The antibody Fv covered a largely aromatic and aliphatic surface on a replicative helicase loader/inhibitor from Oscillospiraceae, formed by several helices and a proline-rich loop, with a charged loop at one edge.

Target: MTRQEVKRFMAVIRAAYPSFYKDADPGTLRAATELWAKSLAPLSYADAGRALEVLLRQNPYPPTVADVWKAAQQVRSTLRLRRAPVFRLPEKGDEHGTEERH

Starting design: VH: QVQLVQSGGGVVQPRRSLRLSCAASGFTFSDHDMHWVRQAPGKGLEWVAVIMYNGNNKYYADSVKGRFTVSRDNSKNTLYLQMNSLRAEDTSVYYCARGDFTRGGIPNNPGAMDTWGQGTLVTVSS VL: QPVLTQPPSASGSPGQRVTISCSGSSSSIGIRAVNWYQQLPGTAPKLLIYSNDKRPSGVPDRFSGSKSGTSASLAISGLQSEDEAVYYCAALDLFLTISVVFGGGTKLTVL

Predicted structure:
Amino acid sequence: MTRQEVKRFMAVIRAAYPSFYKDADPGTLRAATELWAKSLAPLSYADAGRALEVLLRQNPYPPTVADVWKAAQQVRSTLRLRRAPVFRLPEKGDEHGTEERH
Amino acid sequence: QVQLVQSGGGVVQPRRSLRLSCAASGFTFSDHDMHWVRQAPGKGLEWVAVIMYNGNNKYYADSVKGRFTVSRDNSKNTLYLQMNSLRAEDTSVYYCARGDFTRGGIPNNPGAMDTWGQGTLVTVSS
Amino acid sequence: QPVLTQPPSASGSPGQRVTISCSGSSSSIGIRAVNWYQQLPGTAPKLLIYSNDKRPSGVPDRFSGSKSGTSASLAISGLQSEDEAVYYCAALDLFLTISVVFGGGTKLTVL
Repeated sequence: MTRQEVKRFMAVIRAAYPSFYKDADPGTLRAATELWAKSLAPLSYADAGRALEVLLRQNPYPPTVADVWKAAQQVRSTLRLRRAPVFRLPEKGDEHGTEERH
Repeated sequence: QVQLVQSGGGVVQPRRSLRLSCAASGFTFSDHDMHWVRQAPGKGLEWVAVIMYNGNNKYYADSVKGRFTVSRDNSKNTLYLQMNSLRAEDTSVYYCARGDFTRGGIPNNPGAMDTWGQGTLVTVSS
Repeated sequence: QPVLTQPPSASGSPGQRVTISCSGSSSSIGIRAVNWYQQLPGTAPKLLIYSNDKRPSGVPDRFSGSKSGTSASLAISGLQSEDEAVYYCAALDLFLTISVVFGGGTKLTVL
């Protein structure tokens, strides 16, 4: 994922888990996005979206980077039988999104 | 009344094992995440582990990962800590603590530990 | 690994106001709610402040919390002798794994 894709991905997490981000500082959120972007660089936006759909159903706590990778590996195993993603992350901001695998 | 009563501490040799118990009463145990926190003599608080309300997810401090296992039995309202391969630096008072209410969803006050057990001393000594 | 930094000690006279600081990282205080615990000598910790600024039932309103950026603060007004304790800040860290991080603790002495 690109940095902007990670920014959109994390915005979905914040929207799903508002109590965990109470009074969060915007500069702090930007710094966290940079750390996540380094960790999630090899992961496609489409695969991240499918992983997140699974995680949001099961977890009262926001996913960690490790949770995202674990869920993405599980989804890739299931996808050996299918190509298209079920869940689509929102597109936001003043820059174009990255092409996603379907 | 909400209460956490601990048991299972004691003196044990290095590389041995010990199991701590924490019995809950006065609340719906299966609605809450549960934590273990330890305090070495004369030192500050160190978080050890958390287990989700249904037992499905467990997380550990790096200092204990691979050696300690948190578990719960919701039918017995009891939280456990299995401590294997004990070291001298594991000597502490161990507290169990109740995490937030997560009834069917996301906690309102995540990470807050609102009720604590009395503490159980574990001494690892040759 | 995130660290929460507190001054090791603080002091005040009865009736005064004391502030205890807690400094953290972007993966802790900057994003997550800060909780405060009071530990009286020889006892288990007690939740004093949760969600940055909220008091559990039974905690007097002379205790207050705040957060700004990567820093949090506990204020105790109308200081009393029974406030002599160790105070810990804590926050979740959710970056690589889920953990709770405690500050080193601040020993408050009432003069």

Binder residues are marked HC (heavy chain) or LC (light chain) and numbered sequentially along each chain; unmarked residues are the target's. The structures and binding changes were predicted by computation, not observed.

At the start, the HC loops lay over Phe20, Pro60 and Tyr61. LC CDR3 reached Leu35, Trp36 and Val65, while LC CDR1 and CDR2 met the stretch from Tyr21 to Leu29. Each step was compared with the parent, the best design up to then.

Step 1 changed HC asparagine 108 to valine and LC asparagine 52 to aspartate, which greatly weakened predicted binding. HC Asn108 had only grazed Ser19, whereas LC Asn52 had hydrogen-bonded to Asp23. The variant could not be placed reliably. Repulsion between aspartates was plausible, but the substitutions were not separated.

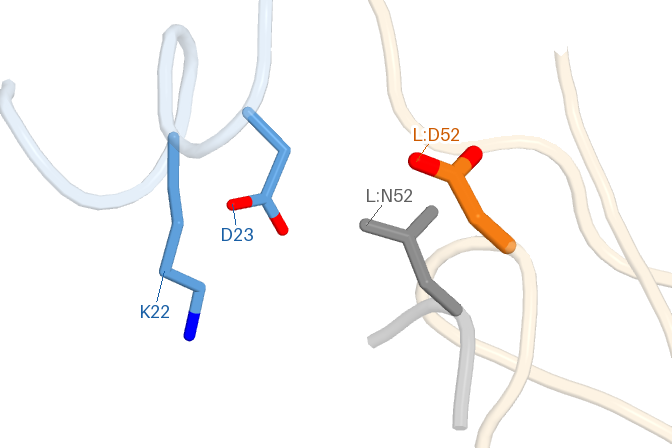
LC asparagine 52 to aspartate near Lys22 and Asp23, with the old side chain gray, the new one orange and target residues blue. Each close-up shows one of several predicted models, with close polar atoms joined by dashes; a bond that most other predictions lack is treated as absent in the text.

In step 2, according to the model, LC asparagine 52 to glutamate likely diminished binding by a wide margin. Again no reliable complex emerged. This substitution stood alone, supporting the inference that an acid was a poor replacement for a neutral amide facing Asp23.

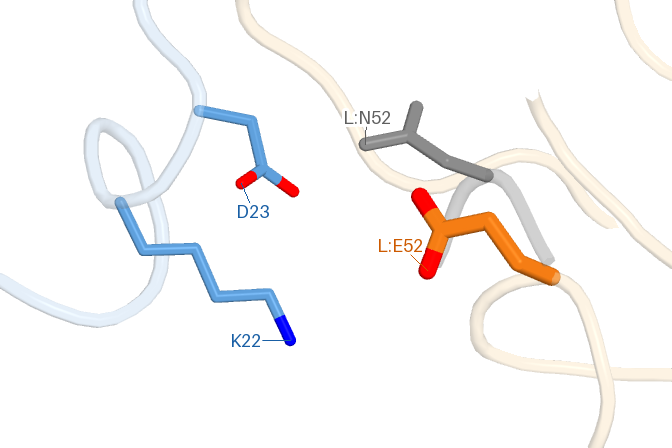
LC asparagine 52 to glutamate near Lys22 and Asp23.

Step 3 took HC glycine 105 to lysine; predicted affinity decreased relative to the parent. The glycine, in CDR3, had just brushed Pro60. A long, charged side chain may have disturbed the loop, but the variant's placement was too uncertain to tell.

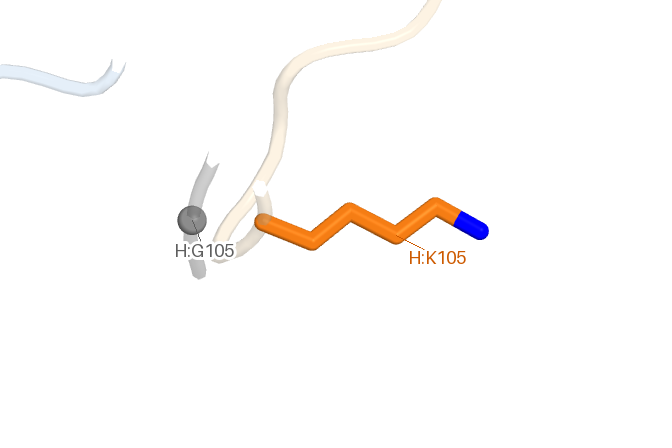
HC glycine 105 to lysine, with no target residue near enough to draw.

In step 4, the LC arginine 32 to glutamine variant far outperformed the parent in predicted binding and replaced it. The arginine had rested against Tyr21; the glutamine hydrogen-bonded to the Phe20 backbone. Backbone hydrogen bonds also formed from LC Gly30 to Thr28 and LC Leu96 to Ala66, though LC Lys67 lost its bond to Asp23. A shorter, neutral side chain probably fitted better beside the aromatic rings and the positive Lys22.

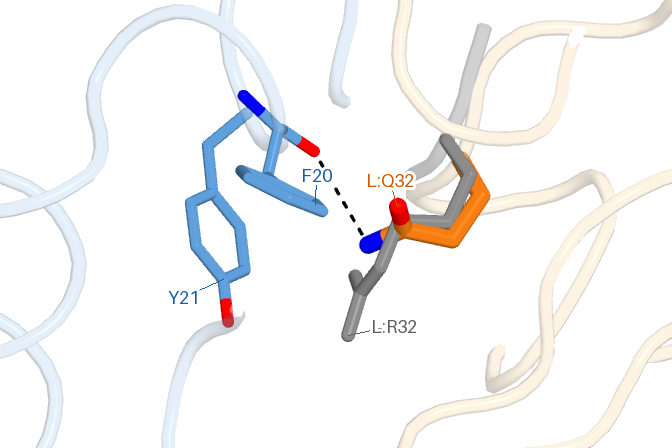
LC arginine 32 to glutamine beside Phe20 and Tyr21.

Step 5 examined HC threonine 102 to tryptophan with LC leucine 94 to histidine. Modelled binding was sharply diminished. The tryptophan extended from Pro60 onto Tyr61. The histidine left Phe20, reached Trp36 and hydrogen-bonded to the backbone of Pro62 and Pro63. Meanwhile HC Ile106 lost Tyr17, and HC CDR2 lost Asn59. The new contacts apparently did not repay those surrendered.

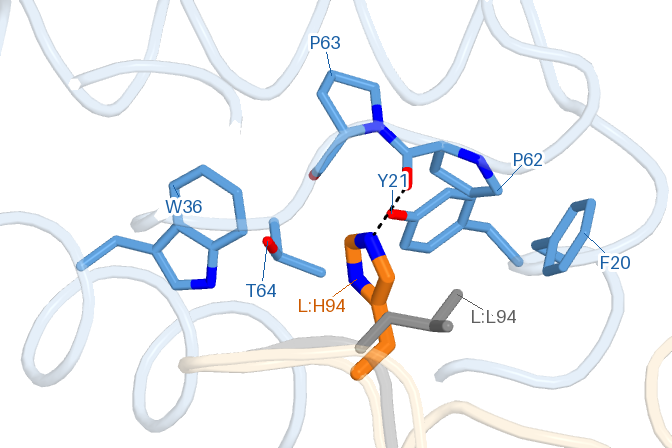
LC leucine 94 to histidine among Phe20, Tyr21, Trp36 and Pro62 to Thr64.

Step 6, HC methionine 52 to phenylalanine, weakened predicted binding. Both side chains lay against Pro60 and Tyr61, but neighbors in CDR2 let go: HC Tyr53 of Pro60, and HC Asn57 and HC Tyr59 of Asn59. In this parent, the rigid ring may have displaced them.

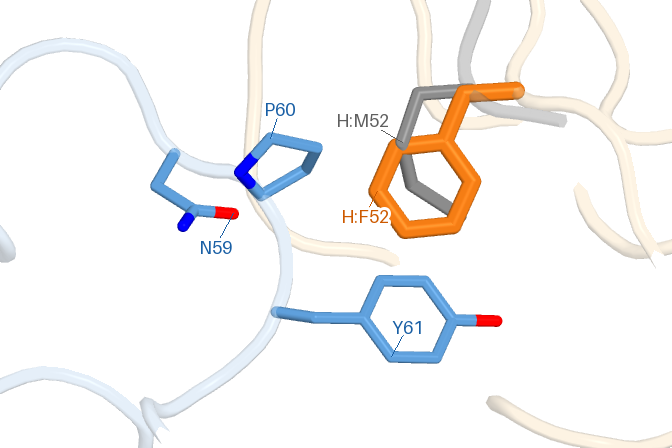
HC methionine 52 to phenylalanine beside Asn59, Pro60 and Tyr61.

In step 7, the model indicated that LC phenylalanine 95 to tyrosine with LC leucine 96 to glutamine likely reduced binding. The tyrosine kept the packing on Leu35, Trp36 and Val65 and added hydrogen bonds to Ser39 and the Leu35 backbone. The glutamine preserved the backbone bonds to Thr64 and Ala66. These contacts did not explain the decline, though stripping water from polar groups may have carried a cost.

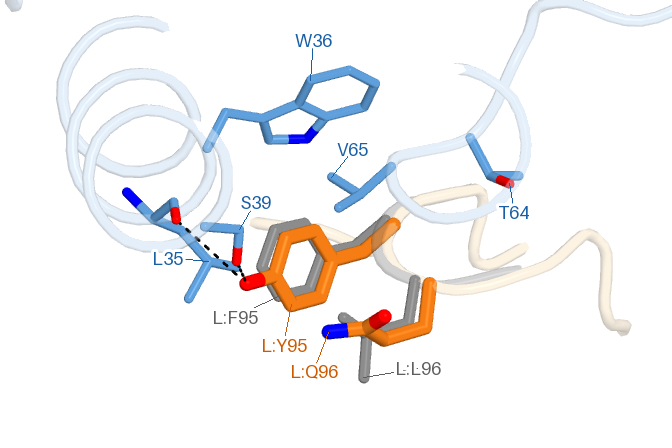
LC phenylalanine 95 to tyrosine and LC leucine 96 to glutamine near Leu35, Trp36, Ser39, Thr64 and Val65.

Step 8 paired LC leucine 94 to threonine with LC phenylalanine 95 to glycine; computed affinity fell below the parent's. The leucine had covered Phe20 and Pro62, and the phenylalanine Leu35, Trp36 and Val65. Their smaller replacements hardly reached the target, and the backbone bonds of LC residues 95 and 96 disappeared. Hydrophobic bulk here probably helped seat the whole loop.

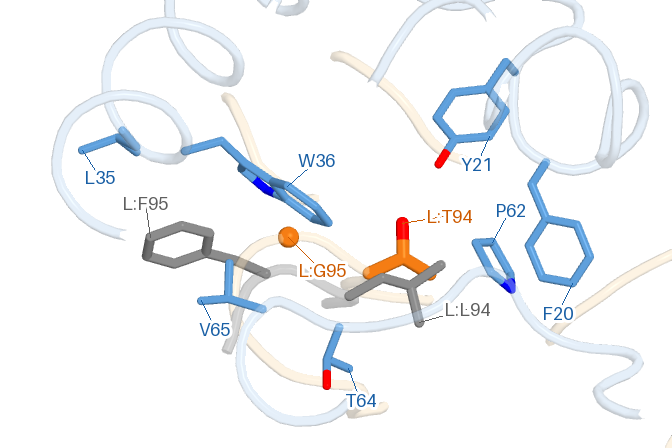
LC leucine 94 to threonine and LC phenylalanine 95 to glycine near Phe20, Trp36, Pro62 and Val65.

In step 9, the variant with HC threonine 102 to phenylalanine and LC leucine 96 to phenylalanine badly underperformed the parent in predicted binding. The HC ring added Tyr61 to the contact with Pro60, but HC Ile106 came off Tyr17 and Phe20. LC residue 96 kept its backbone bond to Thr64 and lost the one to Ala66. As in step 5, a ring at HC 102 may have shifted CDR3, though it was never tested alone.

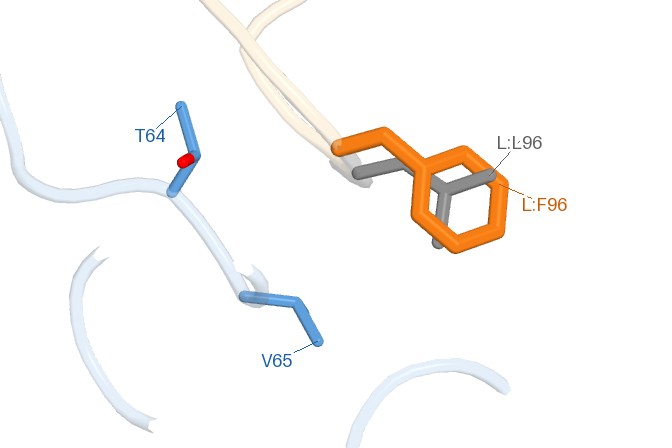
LC leucine 96 to phenylalanine beside Thr64 and Val65.

Step 10 examined LC serine 26 to glycine with LC isoleucine 98 to phenylalanine. Predicted binding was enhanced, and both were carried forward. The glycine gave up most of the serine's contact with Thr28, while the phenylalanine packed against Tyr61 as the isoleucine had. HC Asp100 gained a hydrogen bond to Tyr61, HC Thr102 closed onto it, and HC Ile106 reached Pro60, although HC CDR2 loosened. Better enclosure of Tyr61 was a plausible reason, but neither substitution could take sole credit.

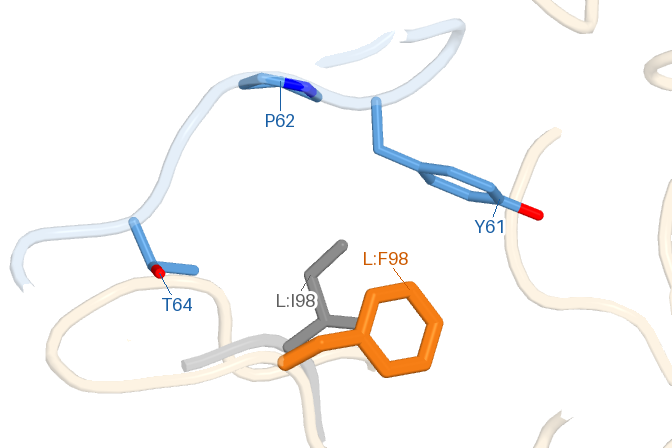
LC isoleucine 98 to phenylalanine near Tyr61, Pro62 and Thr64.

Step 11, LC lysine 54 to tyrosine, greatly weakened predicted binding. The lysine had sat near the like-charged Lys22, which the tyrosine merely skimmed. Relieving that repulsion might have seemed helpful, but HC Asp100 and HC Thr102 lost Tyr61, and HC Ile106 lost Pro60. The local contacts did not explain these distant losses.

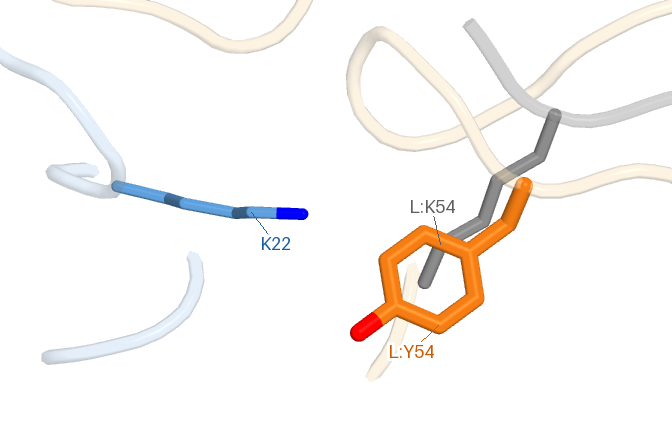
LC lysine 54 to tyrosine beside Lys22.

In step 12, by the model's account, LC leucine 94 to phenylalanine with LC leucine 96 to tryptophan likely cut binding severely. The phenylalanine added Tyr21 to the contacts with Phe20 and Pro62. The tryptophan made only glancing contact, and the backbone bonds to Thr64 and Ala66 vanished, as did the HC Asp100 bond to Tyr61. Together the rings were probably too bulky for the loop to lie close.

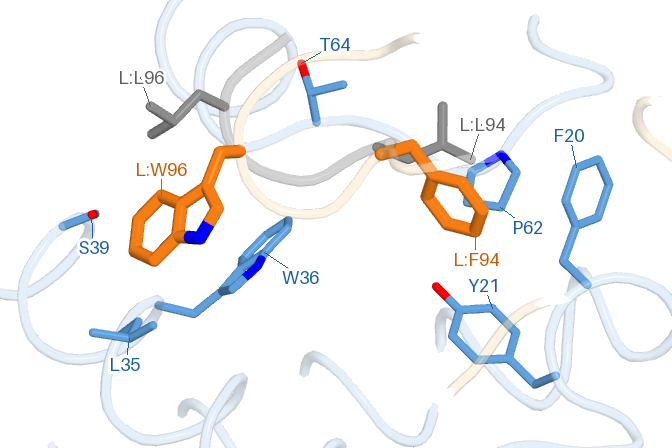
LC leucine 94 to phenylalanine and LC leucine 96 to tryptophan near Phe20, Tyr21, Ser39, Pro62 and Thr64.

Step 13 took HC asparagine 108 to glutamine; predicted affinity decreased against the parent. The asparagine had lightly touched Ser19 and Lys22, while the glutamine held no lasting contact. HC Asp100 lost its bond to Tyr61 and HC Ile106 left Pro60, suggesting that the asparagine helped shape CDR3.

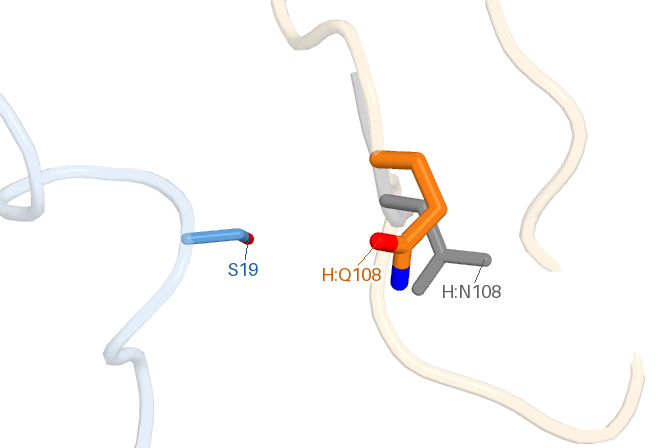
HC asparagine 108 to glutamine near Ser19.

In step 14, the variant with HC methionine 52 to phenylalanine and HC glycine 105 to threonine outperformed the parent in modelled binding and succeeded it. Residue 52 of the HC stayed on Tyr61, the threonine only brushed Pro60 as the glycine had, and HC Asp33 gained packing against Tyr61. The CDR2 contacts lost in step 6 had already gone in step 10, so the ring may have cost less here. The threonine could equally have been responsible.

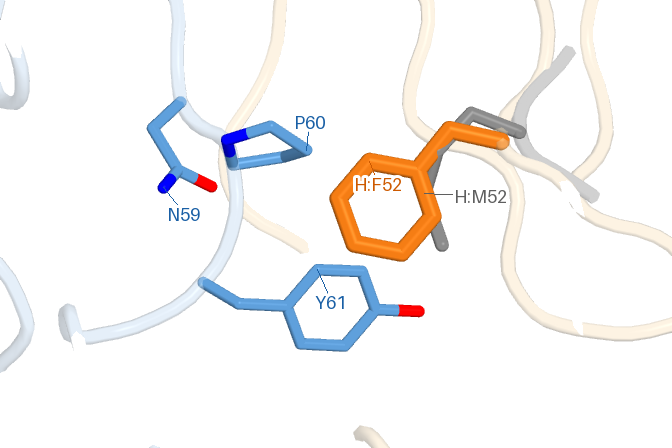
HC methionine 52 to phenylalanine near Asn59, Pro60 and Tyr61.

Step 15 examined HC aspartate 33 to glutamate with LC glycine 26 to glutamate. Predicted binding was strongly diminished. The HC glutamate kept the aspartate's hydrogen bond and packing with Tyr61, and the LC glutamate touched Ala31 where the glycine had grazed Thr28. However, HC Asp100 lost Tyr61 and HC Thr102 lost Pro60. The longer acid at HC 33 may have crowded that site, though its effect was not isolated.

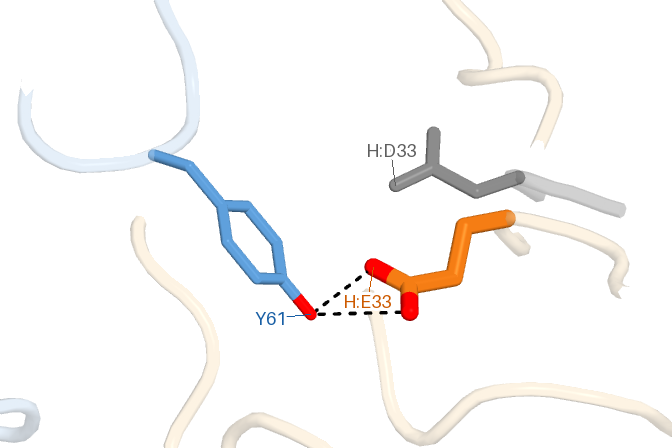
HC aspartate 33 to glutamate beside Tyr61.

The best design came from step 14, with a confidently modelled interface and far better predicted binding than the start. It carried HC Phe52, HC Thr105, LC Gly26, LC Gln32 and LC Phe98.

Final design: VH: QVQLVQSGGGVVQPRRSLRLSCAASGFTFSDHDMHWVRQAPGKGLEWVAVIFYNGNNKYYADSVKGRFTVSRDNSKNTLYLQMNSLRAEDTSVYYCARGDFTRGTIPNNPGAMDTWGQGTLVTVSS VL: QPVLTQPPSASGSPGQRVTISCSGSGSSIGIQAVNWYQQLPGTAPKLLIYSNDKRPSGVPDRFSGSKSGTSASLAISGLQSEDEAVYYCAALDLFLTFSVVFGGGTKLTVL

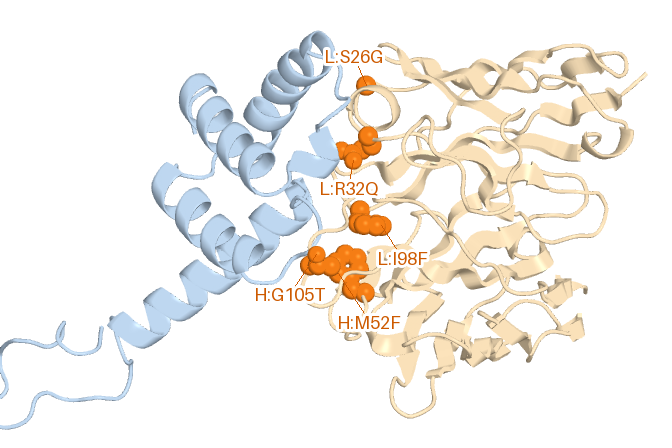
The final complex, with the target pale blue, the binder pale orange and side chains differing from the start as orange spheres.

The predictions favored enclosing Tyr61 with short acids at HC 33 and 100, threonine at HC 102 and, in the combinations tried, phenylalanines at HC 52 and LC 98. Phe20 was best served by nonpolar packing from HC Ile106, HC Pro107, HC Pro110 and LC Leu94, with LC Gln32 bonding to its backbone, the clearest single gain. LC Phe95 suited the Leu35, Trp36 and Val65 patch, and leucine at LC 96 allowed backbone bonds to Thr64 and Ala66. The charged edge favored a neutral amide at LC 52 facing Asp23.

The predictions disfavored acids at LC 52, tyrosine at LC 54, lysine at HC 105 and glutamine at HC 108. Combinations that put rings at HC 102, or made LC 94 to 96 larger, smaller or more polar, also fared worse. Added local contacts tended not to pay when the surrounding loops lost their hold.